# Mutating a nanobody against a bacterial nitroreductase family protein

The surface covered by the nanobody took in the target's N-terminal helix, a helix near its C-terminus and several neighbouring loops, a patch that mixed aromatic side chains with polar groups. The target was a bacterial protein of the nitroreductase/quinone reductase family.

Target sequence: MTNWNDVVLQEFHDNDGTVQRFGSGLVVLHTIGARSGEARVNPVASLRDGDGWLVAATFAGQPVDPAWAHNLRAHPDLEIETASASGGIETVAVHAVELPEPERTAGWQRFKDELGGTFLDYEAKTDRVFPIFRLSPR

Starting nanobody (VHH): QVQLVESGGGMVQPGGSLRLSCAASGFTFSFYDMSWVRRAPGKGPEWVSTIFAEFGFTNYADSVKGRFTISRDNAKNTLYLQMNSLKPEDTALYYCAANNEATGEKHWGQGTQVTVSS

This is the structural model for those sequences.
């Protein structure tokens, strides 16, 4: 199994929402393809933000946004899977909003401060400003 | 020009260890998922392990779990495979492979021979 999404999704589901390196800090986005209209599933790093979550479109520092960022812009009402505080996995209906400045910069700083080294490496490799989305329960 | 150059192969007795390296150049190493793939004599390719560009997640074929450890050093543009508890069935030509999910670009090295025999 050599596809990142498949590897991470299998681990997430096998371990009640926990995966290597992140513990319970991933969410699984269930998006609609912006062009295809087809269902897409992407595990992404997240931070809790009040009753919602922040997600960052880093794509390992690539010079382009990941497809799921485009999907969220096109179809902002979605479901996510997340580890439940009481154990297991829960599905939550959310609405995605791309953060405007200065909120985007503040959110990105939280990712760097709380999740550390890897995110600093990604920033150093590109001039792309990473979109940050807030996912709010709906 | 893109290059992937494997090294560290050799002959070793069963139960021994080897560490393979793959030096990469000509592309932005940190953007690529990196894999080891092996070909035993007369057989097709067998995936061994992958370390992903995103967050350094790792995955292994069942046949090598617990014995092999994949790692990468993005500052040195180098991929590694630590192989412990080697068995005769690990005998193969080991290739380094790179895949960029964003572009679909793939690169292969020429391989390094690992031979495990008494």
């Amino acid at each position: 199994m050599t596809n990142w999404n498949d590897v991470v999704l299998q681990e997430f589901h096998d371990n009640d929402g926990t995966v290597q390196r992140f513990g319970s800090g991933l969410v699984v986005l269930h998006t609609i393809g912006a062009r295809s209209g087809e269902a897409r599933v992407n595990p992404v790093a997240s931070l809790r933000d009040g009753d919602g979550w922040l997600v960052a479109a880093t794509f390992a520092g690539q010079p382009v946004d990941p497809a799921w960022a485009h999907n969220l812009r096109a179809h902002p009402d979605l479901e996510i899977e997340t580890a439940s505080a009481s154990g297991g996995i829960e599905t939550v209906a959310v609405h995605a909003v791309e953060l405007p400045e200065p909120e985007r910069t503040a959110g990105w700083q939280r990712f760097k401060d709380e999740l550390g080294g890897t995110f600093l490496d990604y920033e150093a490799k590109t001039d792309r400003v990473f979109p940050i989305f807030r996912l709010s329960p709906r | 020009q893109v290059q992937l150059v494997e090294s560290g192969g050799g002959m070793v007795q069963p139960g021994g260890s080897l560490r393979l390296s793959c030096a990469a150049s000509g592309f932005t190493f940190s953007f690529y998922d990196m894999s080891w793939v092996r070909r035993a004599p007369g057989k097709g390719p067998e995936w061994v392990s992958t370390i992903f560009a995103e967050f350094g997640f790792t995955n292994y074929a069942d046949s090598v779990k617990g014995r092999f450890t994949i790692s990468r050093d993005n500052a040195k543009n180098t991929l590694y495979l630590q192989m412990n508890s080697l068995k005769p069935e690990d005998t193969a030509l080991y290739y380094c492979a790179a895949n960029n999910e964003a572009t679909g670009e793939k690169h292969w090295g020429q391989g390094t021979q690992v031979t495990v025999s008494s």

All structures and binding changes described here were computed, and none was measured at the bench. Residues were numbered sequentially along each chain, not by an antibody scheme.

At the start, the binder's CDR2 lay against both helices and the target loop around Gln20, while CDR1 and CDR3 met the loop around target Gln62. Each step mutated the current lead, meaning the best design up to that point.

## Step 1: S30G and K106I

The S30G/K106I variant's predicted affinity fell below that of the starting design. Binder Ser30, in CDR1, had only grazed target Ala60 and Lys125, and binder Lys106, in CDR3, had made no lasting contact. The variant could not be placed reliably on the target, and those sparse contacts did not explain why.

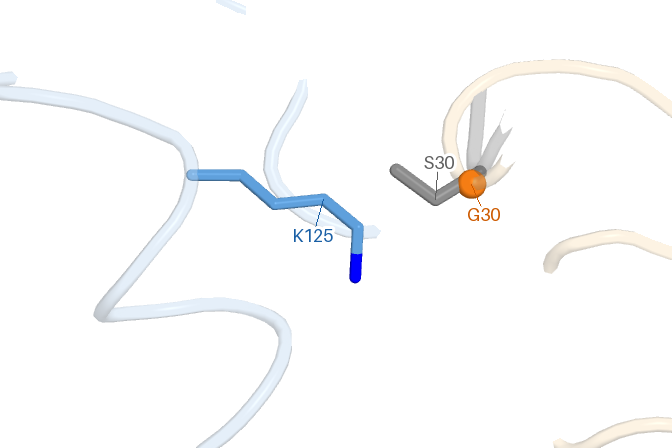
S30G is shown near target Lys125, with the old side chain in gray, the new one in orange and the target residue in blue. Throughout, dashed lines are the polar contacts of just the one model drawn; the text goes by what most predictions agree on, which may be fewer bonds.

## Step 2: M34L and K106I

For binding to the target, M34L with K106I was predicted to be detrimental. Neither Met34 in the binder's CDR1 nor Lys106 had steadily touched the target, and the variant's position was uncertain. K106I, shared with step 1, was a possible cause but was never tried alone.

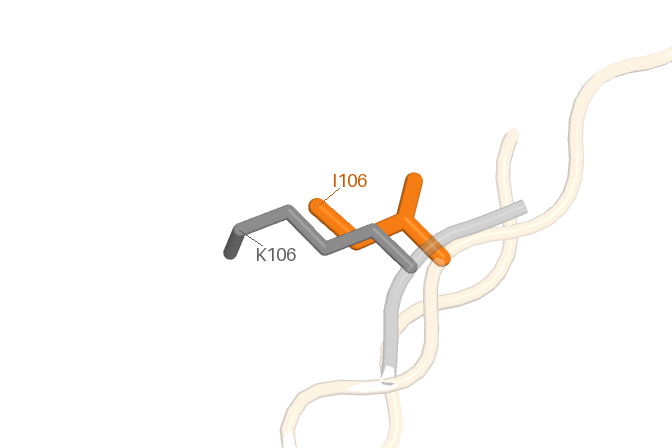
K106I is shown with no target residue close enough to be drawn.

## Step 3: S35T and G56W

In terms of modelled binding, S35T with G56W was an improvement over the starting design. In the binder's CDR2, Trp56 kept the glycine's backbone hydrogen bond to target Arg21 and laid its ring against Thr118 and Asp121 on the target helix. Binder Thr35, in CDR1, merely brushed target Thr2.

Elsewhere, binder Ser30 settled against target Lys125, framework Asn74 gained a hydrogen bond to target Asp121, and binder Phe57 traded target Phe22 for Val7. Covering the helix with a broad ring seemed the likelier source of the gain, although the mutations were not separated. Both were carried forward in the current lead.

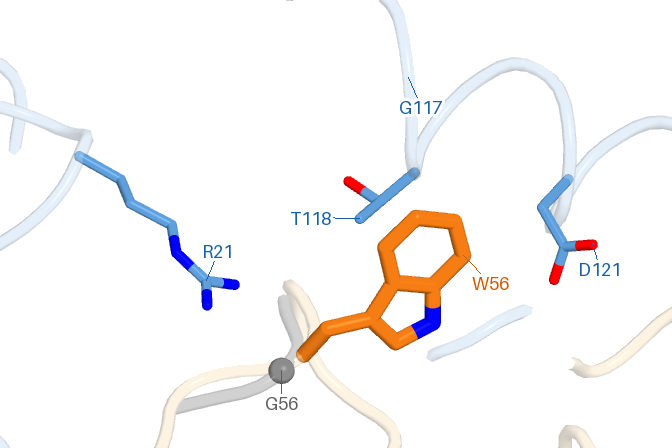
G56W is shown with target Arg21, Gly117, Thr118 and Asp121.

## Step 4: W56D and F57S

As far as predicted binding went, W56D with F57S was strongly detrimental. Binder Trp56 had covered target Thr118 and Asp121, and binder Phe57 had rested on target Val7, Val8, Val19 and Gln20. No dependable complex emerged. The small polar replacements probably gave up that packing, and the new aspartate may have been repelled by target Asp121.

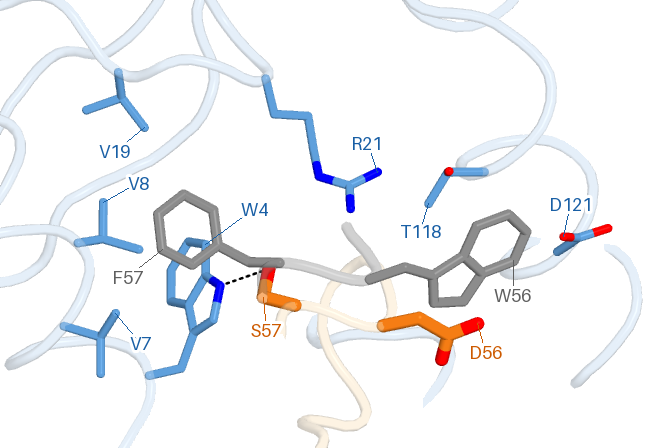
W56D and F57S are shown with target residues including Val7, Val8, Val19, Thr118 and Asp121.

## Step 5: T58L and N100H

T58L with N100H was predicted to disfavor complex formation. Binder Leu58 kept the backbone hydrogen bond to target Gln20 but lacked the hydroxyl for threonine's side-chain bond. In CDR3, His100 still bonded to target Gln62, although binder Ala102 lost touch with that residue. Either loss could have contributed.

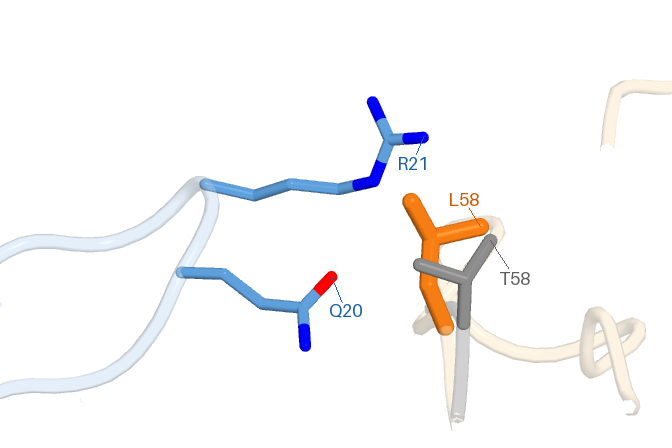
T58L is shown beside target Gln20 and Arg21.

## Step 6: S30W and A53Q

The S30W/A53Q variant's expected affinity sank far below that of the current lead. Binder Ser30 had sat against target Lys125, and the backbone of binder Ala53 had bonded to target Tyr122. The variant had no well-defined placement, perhaps because one or both larger side chains crowded that helix.

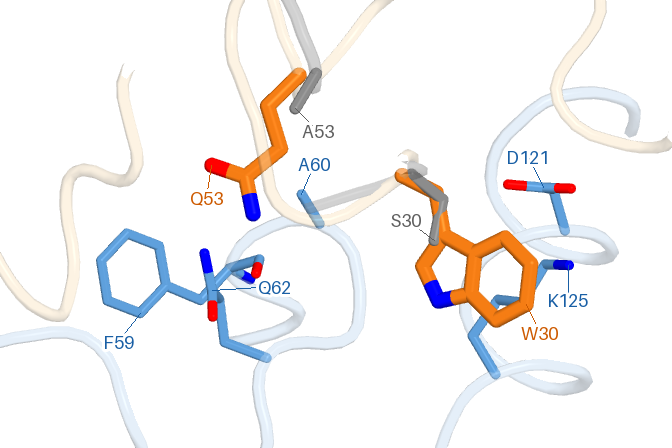
S30W and A53Q, laid onto the earlier design's pose, are shown with target Phe59, Ala60, Gln62, Asp121 and Lys125.

## Step 7: F31T and E54W

For computed binding, F31T with E54W was highly detrimental. Binder Phe31 had lain along the target loop of Gly61, Gln62 and Pro63, and binder Glu54 against target Trp4. The new complex was too uncertain to read. Threonine may have covered too little of the loop, or tryptophan may have been too bulky for its site.

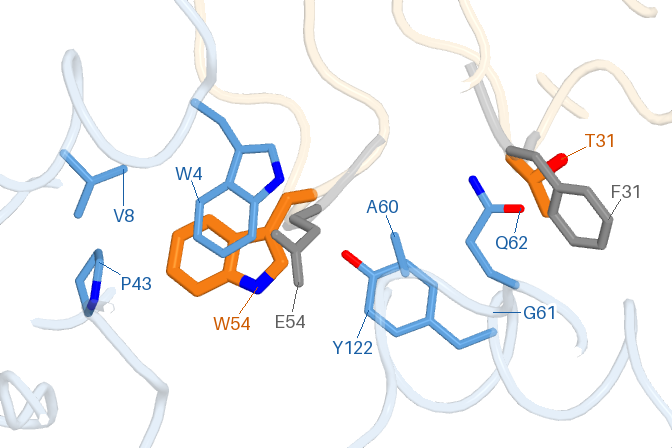
F31T and E54W are shown with target residues including Trp4, Ala60, Gly61 and Gln62.

## Step 8: F55R and F57R

In terms of predicted binding, F55R with F57R was a large setback from the current lead. Binder Phe55 had occupied a pocket lined by target Trp4, Phe22, Ala45, Phe119 and Tyr122, and binder Phe57 had covered the target's valines. No convincing arrangement was found, plausibly because burying charges against such nonpolar surfaces is costly.

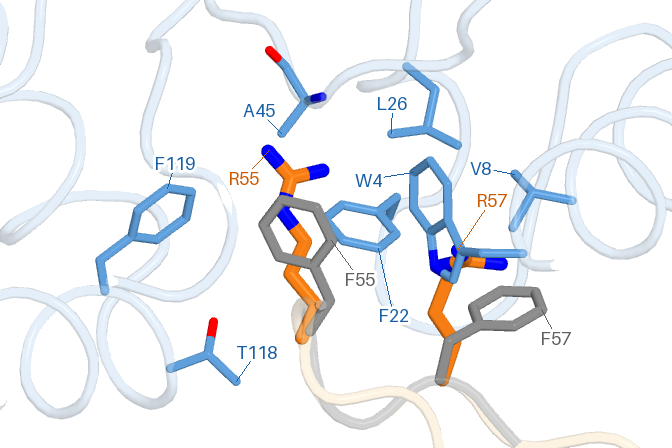
F55R and F57R, laid onto the earlier design's pose, are shown with target residues including Trp4, Val8, Phe22 and Phe119.

## Step 9: A53G and F57P

A53G with F57P was expected to strongly disfavor complex formation. The binder's orientation became uncertain. Proline removed the ring that had covered the target's valines and may have distorted CDR2, while glycine may have loosened the backbone that had bonded to target Tyr122.

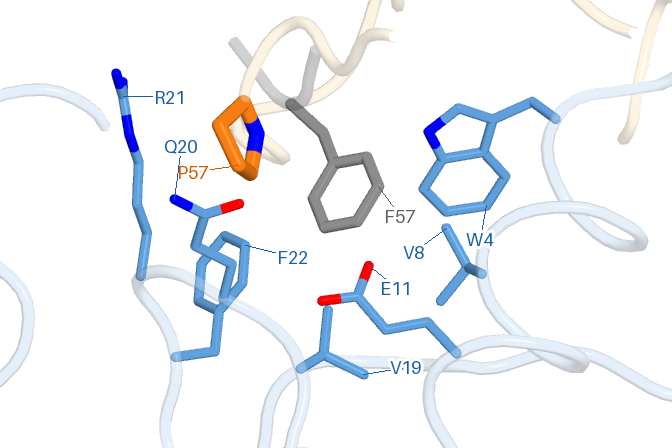
F57P is shown with target residues including Val8, Val19, Gln20 and Phe22.

## Step 10: A53G and F55W

The A53G/F55W variant's predicted affinity dropped far below that of the current lead. No trustworthy contacts could be assigned. Tryptophan may have been too large for the pocket between target Trp4 and Tyr122, but A53G had also been present in step 9 and could have been responsible.

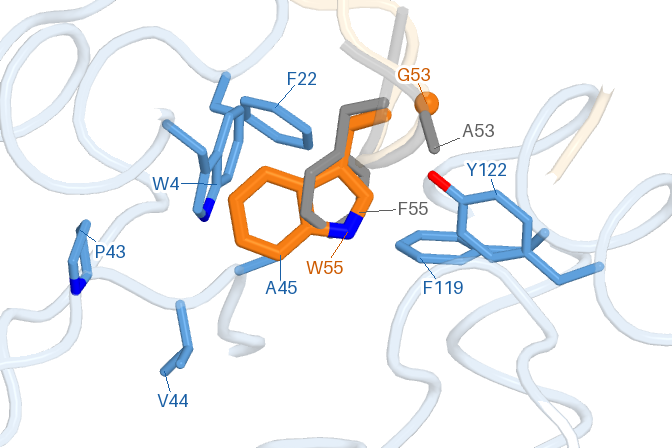
F55W and A53G are shown with target residues including Trp4, Phe22, Ala45 and Tyr122.

## Step 11: E54D and F57S

For binding to the target, E54D with F57S was modelled as severely detrimental. The pair shortened the side chain next to target Trp4 and stripped the ring from the target's valines, leaving no clear binding mode. F57S had also featured in step 4, which suggested, without proving, that the ring mattered.

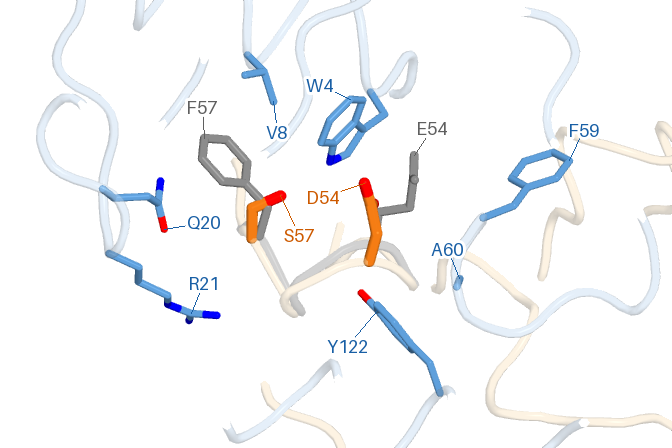
E54D and F57S, laid onto the earlier design's pose, are shown with target residues including Trp4, Val8, Gln20 and Ala60.

## Step 12: F55M and A102Q

In terms of predicted binding, F55M with A102Q was neither a clear gain nor a clear loss, and the current lead stayed. Binder Met55 still reached target Trp4, Phe22 and Ala45 and kept the backbone bond to Tyr122. It gave up the packing against target Phe119 and Tyr122 and the bond to Arg21.

In CDR3, Gln102 touched target Phe59 and Gln62 as alanine had, while binder Phe31 and Asn100 lost their hydrogen bonds to target Gln62. The pocket apparently tolerated a flexible nonpolar side chain, though compensation by A102Q remained possible.

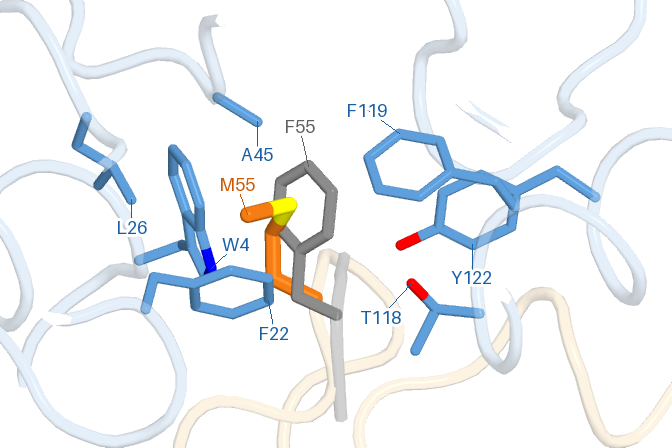
F55M is shown with target residues including Trp4, Phe22, Ala45, Phe119 and Tyr122.

## Step 13: W56R and F57R

As far as computed binding went, W56R with F57R was very detrimental. The complex could not be modelled with confidence. Any attraction to target Asp121 apparently failed to repay the loss of the rings that had covered that helix and the target's valines.

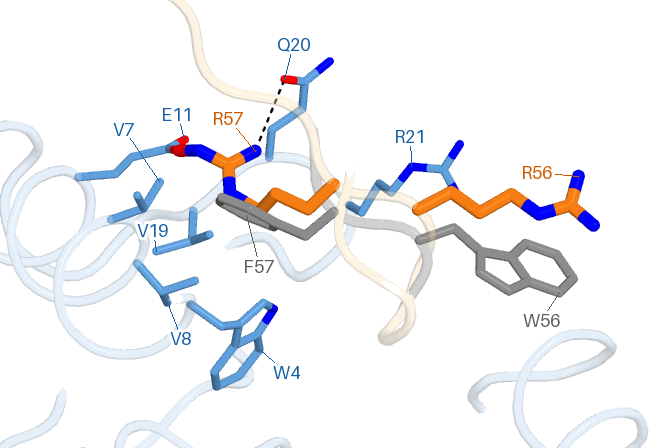
W56R and F57R are shown with target residues including Val7, Val8, Glu11, Val19 and Arg21.

## Step 14: T58S and N100L

T58S with N100L was predicted to greatly disfavor complex formation. The variant's placement was unresolved. Leucine could not reproduce the side-chain hydrogen bond from binder Asn100 to target Gln62, whereas serine retained a hydroxyl for target Gln20. That made N100L the more plausible cause, on chemical grounds only.

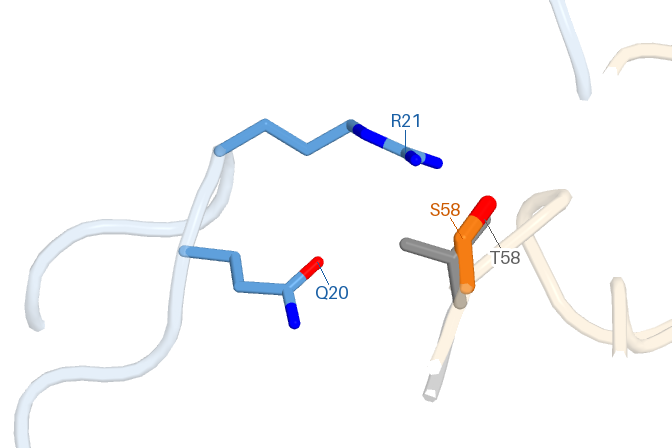
T58S is shown beside target Gln20 and Arg21.

## Step 15: W56L and F57V

The W56L/F57V variant's modelled affinity fell below that of the current lead. Binder Leu56 kept the backbone bond to target Arg21 but no longer covered Thr118 or Asp121, and binder Val57 reached only target Trp4 and Val8.

The backbone bonds from binder Ala53 to target Tyr122 and from binder Thr58 to target Gln20 disappeared, and binder Phe55 exchanged target Ala45 for Thr118. Smaller nonpolar side chains seemed to seat CDR2 less well than the rings had.

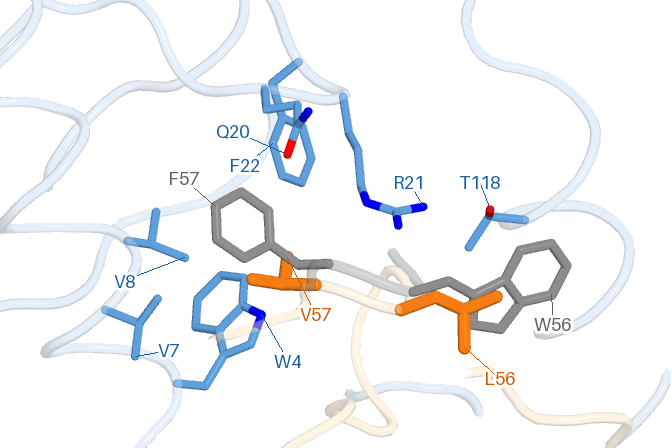
W56L and F57V are shown with target residues including Trp4, Val8, Arg21 and Thr118.

## Step 16: F55Y and E101L

For binding to the target, F55Y with E101L was predicted to be strongly beneficial. Binder Tyr55 kept all of the phenylalanine's contacts, added target Val44 and formed a hydrogen bond to the backbone of target Ala45. Binder Asn59 also regained a bond to the backbone of target Met1.

In CDR3, Glu101 had only skimmed target Phe59, and Leu101 made no persistent contact. The tyrosine hydroxyl, finding a polar partner in a largely nonpolar pocket, was the likelier explanation, although an indirect effect of E101L was not excluded. Both mutations were kept.

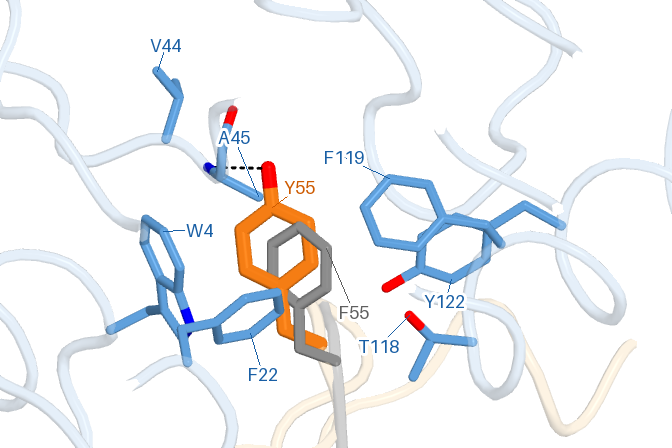
F55Y is shown with target residues including Trp4, Phe22, Val44, Ala45 and Tyr122.

## The design with S35T, F55Y, G56W and E101L

The best design combined the mutations of steps 3 and 16. Its predicted binding was far better than the starting design's, and its interface was modelled with moderate confidence.

Final nanobody: QVQLVESGGGMVQPGGSLRLSCAASGFTFSFYDMTWVRRAPGKGPEWVSTIFAEYWFTNYADSVKGRFTISRDNAKNTLYLQMNSLKPEDTALYYCAANNLATGEKHWGQGTQVTVSS

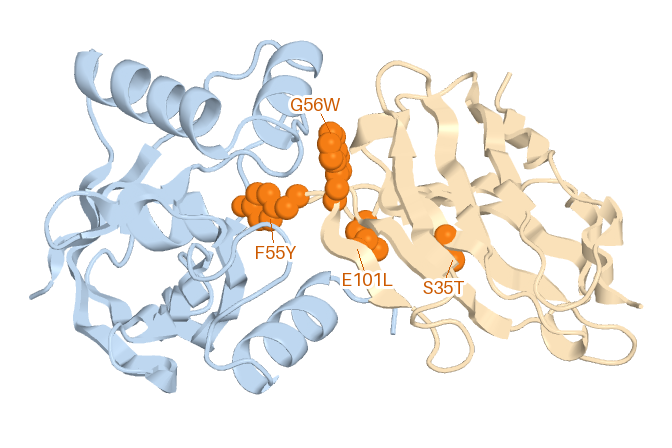
The whole final complex is shown with the target in pale blue, the binder in pale orange and the side chains that differ from the start as orange spheres.

## What this target wanted from a binder

The predictions favored an interface carried by three consecutive aromatic residues in CDR2. Binder position 55 did best with tyrosine, which filled the pocket around target Trp4, Phe22 and Tyr122 and bonded to the Ala45 backbone. Position 56 suited a broad ring over target Thr118 and Asp121, and position 57 a phenylalanine against target Val8 and Val19.

Around this core, the favored designs kept binder Phe52 on the target's N-terminal segment, a small alanine at 53 and a threonine at 58 bonded to target Gln20. Binder Phe31 and a hydrogen-bonding side chain at 100 held the loop around target Gln62.

The predictions disfavored variants with charged or smaller residues at binder positions 56 and 57, proline at 57, arginine or tryptophan at 55, or the replacements tried at 31, 53, 54, 58 and 100. Because every mutation came in a pair, these single-position preferences remained inferences.